Researcher: The target is a TonB-dependent receptor from Capnocytophaga: MFVQCKDVNARERDACFYDFFSQYIKQSILKSPYKELEGEATLLFSVEKDGSVALVRCVASSLYIRKEVQRTMDQFPKLIPAQQWGKPVRYFYRCRIRLN

The starting nanobody is: EVQLLESGGGLVQPGGSLRLSCAASGRTSSINFMGWFRQAPGKGREFVATILVEVDYTYYGDSVKGRFTISRDNSKNTAYLQMNSLRAEDTAVYYCAASTSDRFTGYSEDDYDYWGQGTQVTVSS

Computed backbone of the complex, before any changes:
Amino acid sequence: MFVQCKDVNARERDACFYDFFSQYIKQSILKSPYKELEGEATLLFSVEKDGSVALVRCVASSLYIRKEVQRTMDQFPKLIPAQQWGKPVRYFYRCRIRLN
Amino acid sequence: EVQLLESGGGLVQPGGSLRLSCAASGRTSSINFMGWFRQAPGKGREFVATILVEVDYTYYGDSVKGRFTISRDNSKNTAYLQMNSLRAEDTAVYYCAASTSDRFTGYSEDDYDYWGQGTQVTVSS
Repeated sequence: MFVQCKDVNARERDACFYDFFSQYIKQSILKSPYKELEGEATLLFSVEKDGSVALVRCVASSLYIRKEVQRTMDQFPKLIPAQQWGKPVRYFYRCRIRLN
Repeated sequence: EVQLLESGGGLVQPGGSLRLSCAASGRTSSINFMGWFRQAPGKGREFVATILVEVDYTYYGDSVKGRFTISRDNSKNTAYLQMNSLRAEDTAVYYCAASTSDRFTGYSEDDYDYWGQGTQVTVSS
């Protein structure tokens, strides 16, 4: 979970998380050599118990989008891990991103 | 408003094979992943396998790894569970499940929104 989302109520946390995640990916791609990438990607990633982020799968409309997603995820900062019964757990997240 | 219909259960000898099918109908475009659970007599429901719809990703329970394979036919909105090298302890009612959630642990019943009525698999000599 992003630090910016930690104080929102439970119903809004998912929307907050995916909003920040999408913006992070889009901003990172805008800094790439392929600045005007169009298309979409569906990511499966995990946030580990220690907060580290790992890309598990990426299905993208082009190879260039896949490469930029992979680079961004490799450098992704640690997040607040998901909690179950007060303990950190690994959680998988599925996120679709559109690049226009 | 997703409905799940299992088929393919039955009686099989130890070491045999069986393929289960789960056809999804209704608002199937919202399904993000499908899975199988099983419940043996007197036991709680046990996770078997899951498959994600848009990415080619599968995940298996420890007791079935290497013996069972989950797959999906996207054109039919149907998930399959191929069960090989069956053992007596695989005897259970097998339930198909589906989820619209974008996050999950991979093994929790709470990850799944929709459930079928189950199909019996019996492994007996």

Modeller: Every structure and outcome here comes from computational prediction, with nothing measured in a lab.

Researcher: Numbering each chain sequentially, does binding rise after changing the binder's asparagine 32 to aspartate and valine 55 to isoleucine?

Modeller: No, predicted binding falls sharply. Originally, Asn32 hydrogen-bonds to target Arg94, and Val55 rests against target Thr42, Arg57 and Val59. The variant cannot be placed reliably, and neither substitution can be blamed alone.

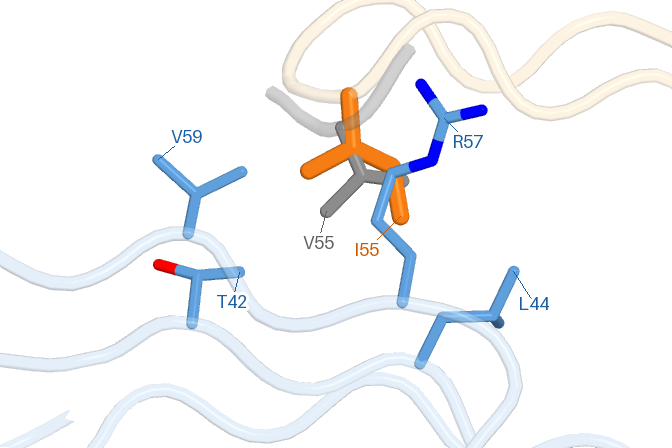
Valine 55 to isoleucine, with the old side chain gray, the new one orange, and target Thr42, Leu44, Arg57 and Val59 blue. The close-ups each come from a single predicted structure, whose polar contacts are dashed; the description keeps to bonds found in a majority of the models.

Researcher: Does aspartate 102 to glutamate, in CDR3, favour or disfavour binding?

Modeller: It disfavours predicted binding. The backbone hydrogen bond with target Arg94 survives, but the salt bridge to it and the contacts with target Tyr18 disappear. Binder Glu54 also loses its bridge to target Arg96. The longer side chain may fit poorly.

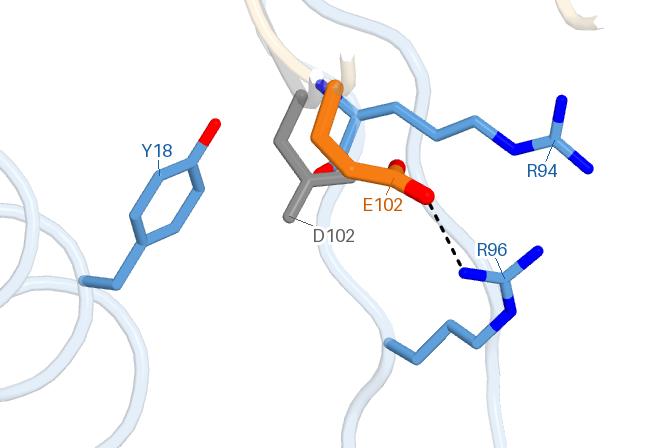
Aspartate 102 to glutamate, beside target Tyr18, Arg94 and Arg96.

Researcher: Is the arginine 103 to valine variant predicted to bind more strongly?

Modeller: No, it is predicted to bind more weakly. In CDR3, Arg103 forms a salt bridge with target Asp14 and lies against target Tyr91 and Tyr93. Valine lacks that charge and reach, perhaps explaining why no dependable arrangement emerges.

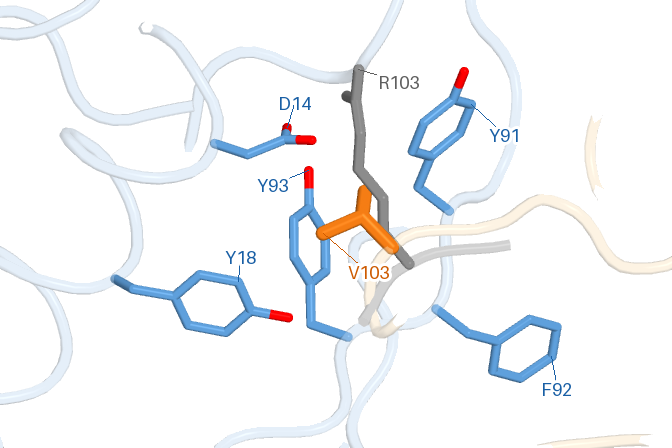
Arginine 103 to valine, near target Asp14, Tyr91 and Tyr93.

Researcher: Does binding rise after valine 55 to asparagine, in CDR2?

Modeller: No, computed binding drops steeply, and the binder's position becomes uncertain. Valine's patch on the target strands, around Val59, probably suits a hydrocarbon better than a polar amide.

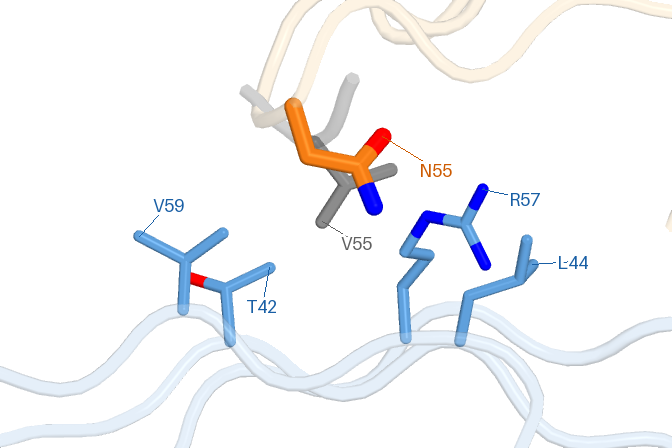
Valine 55 to asparagine, overlaid on the earlier pose beside target Thr42, Arg57 and Val59.

Researcher: Do arginine 103 to threonine and phenylalanine 104 to tryptophan together favour binding?

Modeller: They strongly disfavour it in the prediction, leaving no trustworthy pose. Threonine cannot form the salt bridge to target Asp14, while tryptophan enlarges a ring that sits against target Leu44 and Phe92. Either could be responsible.

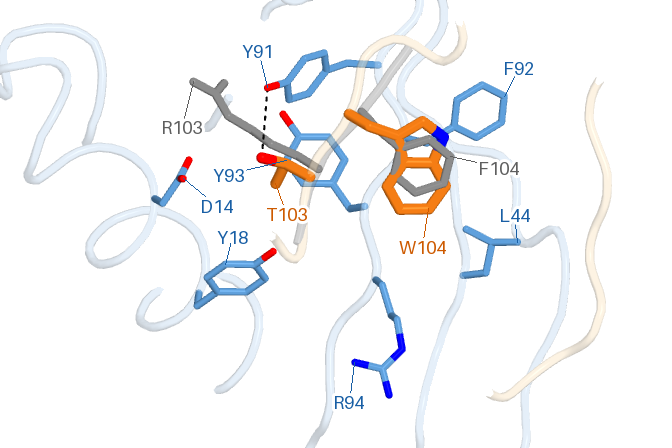
Arginine 103 to threonine and phenylalanine 104 to tryptophan, near target Asp14, Leu44 and Phe92.

Researcher: Is aspartate 102 to threonine predicted to strengthen binding?

Modeller: Yes, modelled binding is stronger, and this becomes the incumbent. Thr102 keeps the backbone hydrogen bonds with target Tyr18 and Arg94 and adds a side-chain hydrogen bond to Tyr18. That may outweigh losing the Arg94 salt bridge and binder Phe104's contact with target Leu44.

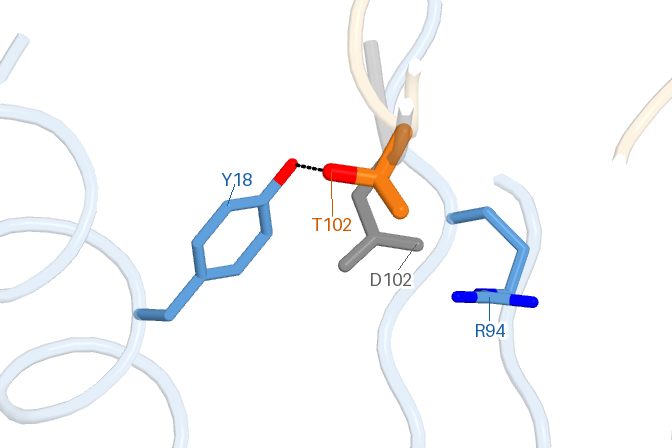
Aspartate 102 to threonine, beside target Tyr18 and Arg94.

Researcher: With Thr102 carried forward, does binding rise after valine 55 to leucine?

Modeller: No, it is predicted to fall. Leucine keeps valine's contacts with target Thr42, Leu44, Arg57 and Val59, adding a backbone hydrogen bond to Arg57. Binder Phe104 regains target Leu44, while binder Tyr57 loses target Arg57. These contacts do not clearly explain the decline.

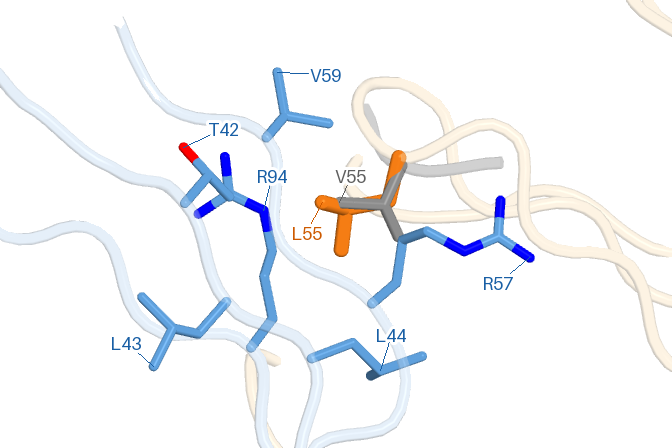
Valine 55 to leucine, among target Thr42, Leu44, Arg57 and Val59.

Researcher: Does tyrosine 57 to tryptophan, in CDR2, favour or disfavour binding?

Modeller: It favours predicted binding, so Trp57 joins Thr102 in the incumbent. The ring still meets target Leu44 and Val56 but exchanges target Arg57 for Phe92, and binder Phe104 returns to Leu44. The broader indole plausibly covers this hydrophobic patch better.

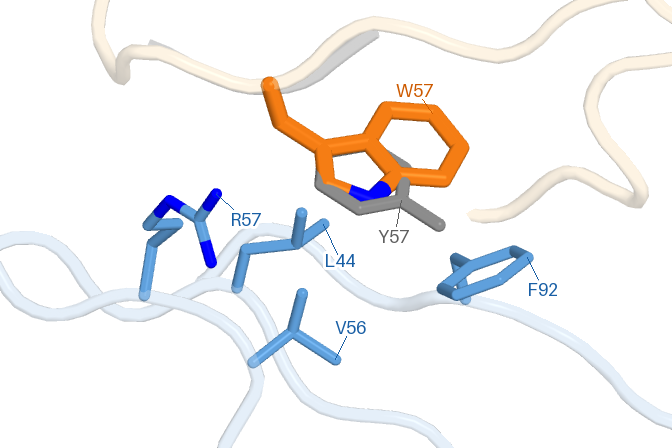
Tyrosine 57 to tryptophan, with target Leu44, Val56, Arg57 and Phe92.

Researcher: Is the arginine 103 to phenylalanine variant expected to bind more strongly?

Modeller: No, it is expected to bind far more weakly, and its placement is unresolved. A ring might suit the target's Tyr91 and Tyr93, but it cannot replace the charge pairing with Asp14.

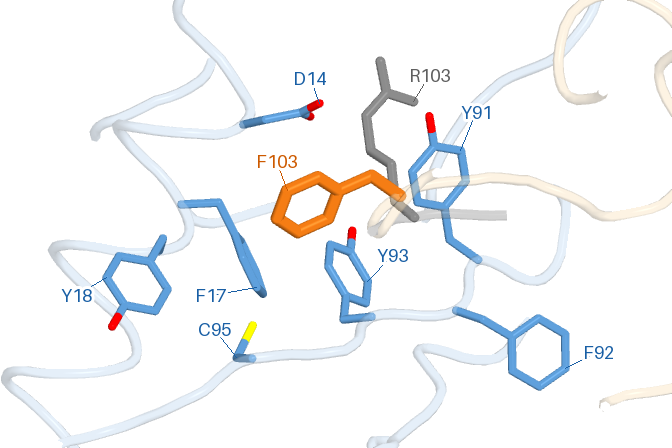
Arginine 103 to phenylalanine, near target Asp14, Tyr91 and Tyr93.

Researcher: Does binding rise after threonine 102 to arginine?

Modeller: No, modelled binding falls a long way. The backbone bonds persist, but the side-chain hydrogen bond to target Tyr18 gives way to simple packing. Binder Glu54 and Val55 also lose their packing against target Thr42 and Val59, respectively. Alongside the glutamate step, this suggests position 102 needs a short residue.

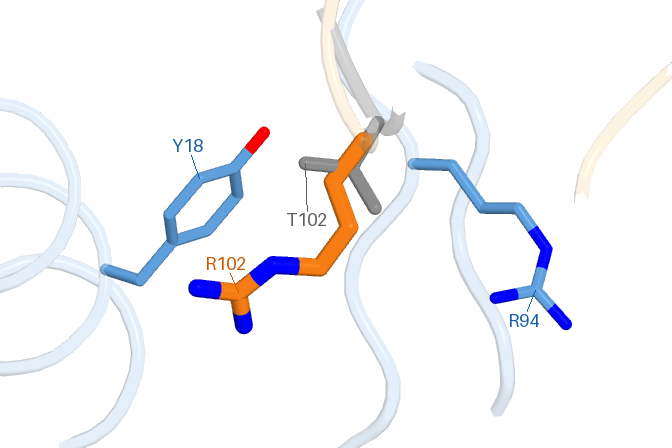
Threonine 102 to arginine, beside target Tyr18 and Arg94.

Researcher: Do asparagine 32 to threonine and phenylalanine 104 to glycine favour binding?

Modeller: They heavily disfavour computed binding. Thr32 only grazes target Arg94, and Gly104 keeps the backbone bond with target Phe92 but loses the ring's packing. Other contacts shift: binder Phe33 and Leu52 reach Phe92, while binder Glu54 loses target Thr42 and Arg96. This step cannot separate the substitutions' effects.

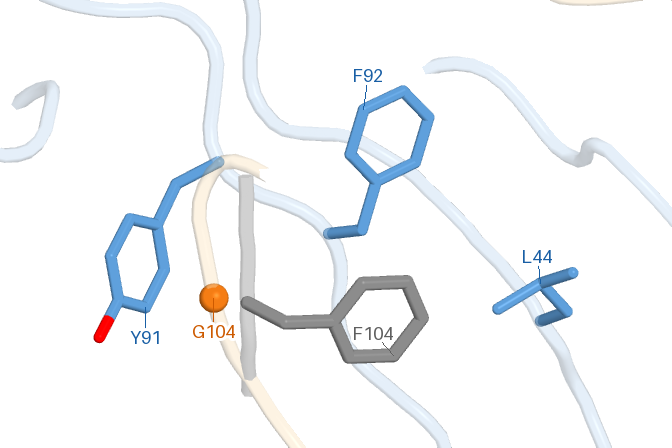
Phenylalanine 104 to glycine, with target Leu44, Tyr91 and Phe92.

Researcher: Is a variant combining tryptophan 57 to phenylalanine and threonine 105 to tryptophan predicted to bind more strongly?

Modeller: No, the prediction is much weaker binding, without a reliable complex. The pair shrinks the ring over target Leu44, Val56 and Phe92 and adds bulk where Thr105 touches target Tyr91. Which matters more is unknown.

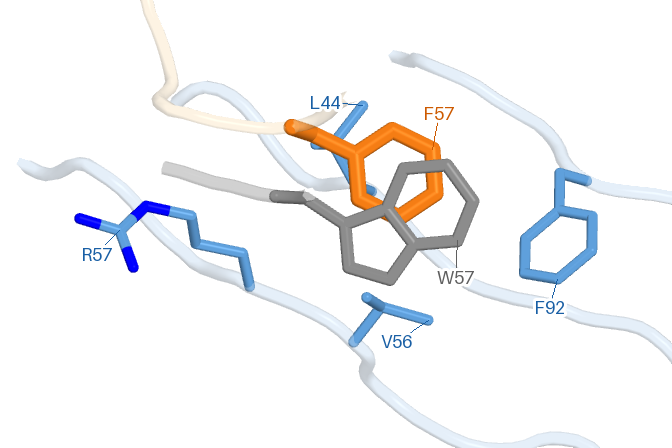
Tryptophan 57 to phenylalanine, with target Leu44, Val56 and Phe92.

Researcher: Does binding rise after glutamate 54 to lysine, in CDR2?

Modeller: No, predicted binding plunges. Glu54 touches target Thr42 and forms salt bridges with target Arg94 and Arg96, whereas lysine merely leans on Arg94. Those arginines probably repel its positive charge.

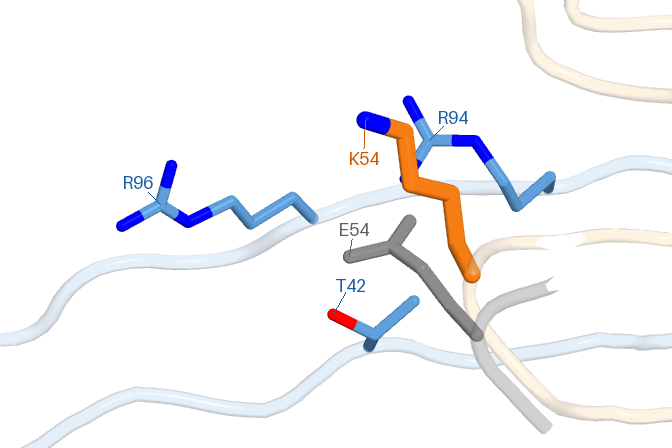
Glutamate 54 to lysine, near target Thr42, Arg94 and Arg96.

Researcher: Do phenylalanine 33 to leucine and valine 55 to leucine favour binding?

Modeller: They favour modelled binding, and both enter the incumbent. Position 33, in CDR1, has no persistent target contact before or after. Leu55 retains valine's partners and adds target Leu43. Yet Leu55 alone was unfavourable before Trp57 arrived, so its value may depend on its surroundings, or Leu33 may help indirectly.

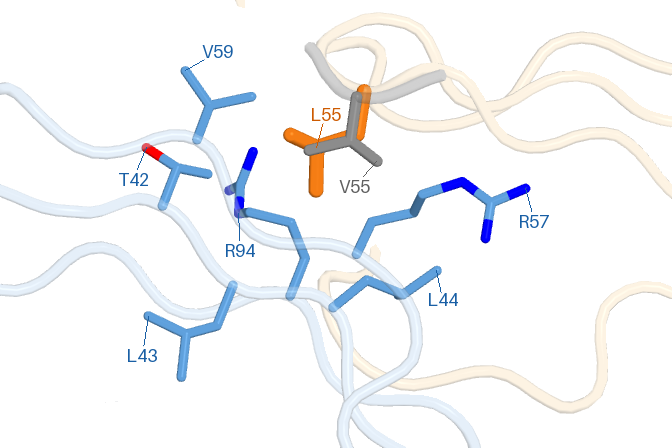
Valine 55 to leucine, among target Thr42, Leu43, Leu44, Arg57 and Val59.

Researcher: Is phenylalanine 104 to glutamate predicted to strengthen binding?

Modeller: No, it is predicted to weaken it greatly, with no credible bound arrangement. The original ring lies against target Leu44 and Phe92, where burying a charge is probably costly.

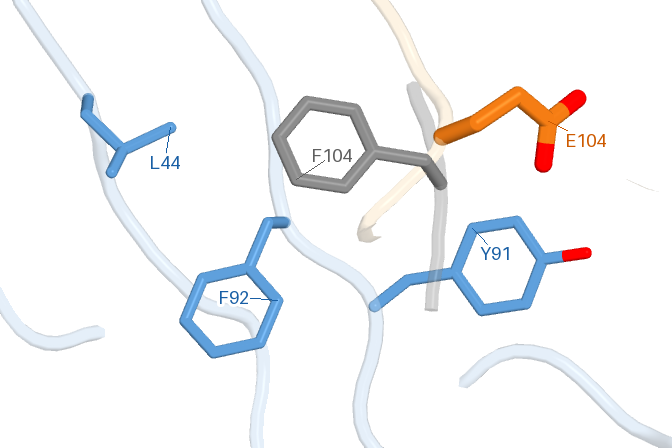
Phenylalanine 104 to glutamate, overlaid on the earlier pose beside target Leu44, Tyr91 and Phe92.

Researcher: Does binding rise after leucine 55 to phenylalanine?

Modeller: No, computed binding falls. Phenylalanine keeps leucine's partners and adds target Arg94, so lost contacts are no explanation. The ring may be too bulky.

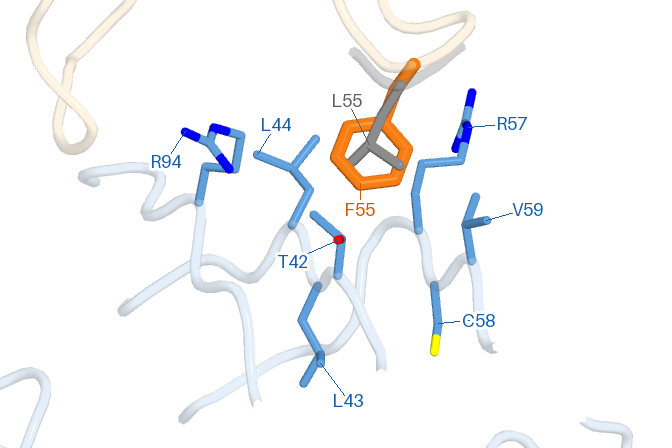
Leucine 55 to phenylalanine, among target Thr42, Leu44, Val59 and Arg94.

Researcher: Does arginine 103 to glutamate favour or disfavour binding?

Modeller: It severely disfavours predicted binding, leaving the pose in doubt. An acid replaces the salt-bridge partner of target Asp14, probably turning attraction into repulsion.

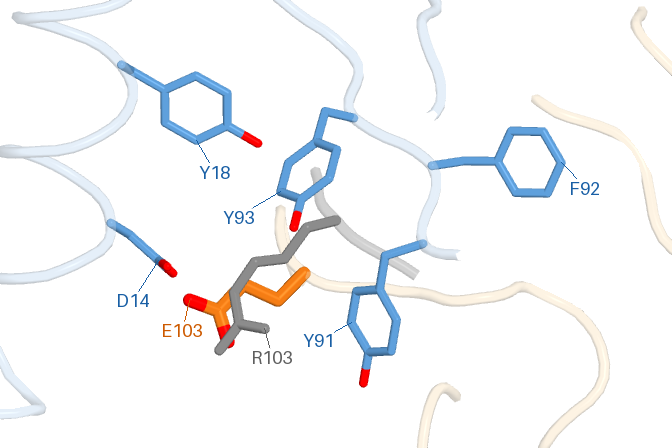
Arginine 103 to glutamate, overlaid on the earlier pose beside target Asp14, Tyr91 and Tyr93.

Researcher: Which design comes out best?

Modeller: The incumbent with Leu33, Leu55, Trp57 and Thr102 has a confidently modelled interface and far better predicted binding than the start: EVQLLESGGGLVQPGGSLRLSCAASGRTSSINLMGWFRQAPGKGREFVATILVELDWTYYGDSVKGRFTISRDNSKNTAYLQMNSLRAEDTAVYYCAASTSTRFTGYSEDDYDYWGQGTQVTVSS

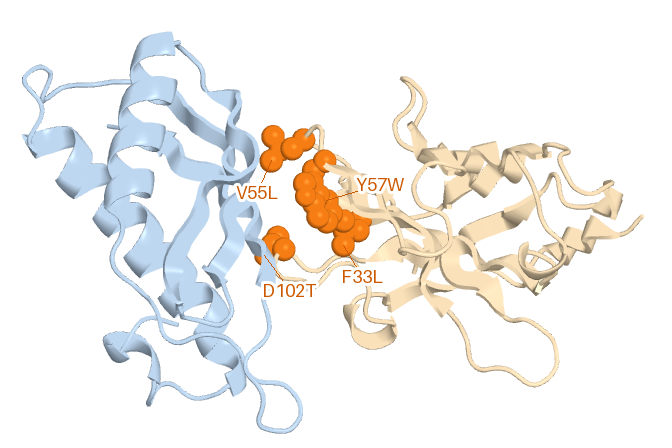
The final complex, with the target pale blue, the binder pale orange and the changed side chains as orange spheres.

Researcher: What does this target want from a binder?

Modeller: The predictions favour complementary charges around a hydrophobic centre. Binder Glu54 pairs with target Arg94 and Arg96, and binder Arg103 with target Asp14. The binder's aromatic Trp57 and Phe104 cover target Leu44 and Phe92, beside an aliphatic residue at 55, best as leucine accompanied by Leu33 and Trp57. At 102, a short hydroxyl-bearing side chain suits target Tyr18. The predictions argue against reversing the charge at 54, replacing Arg103, placing a polar or aromatic residue at 55, lengthening 102, or putting an acid at 104.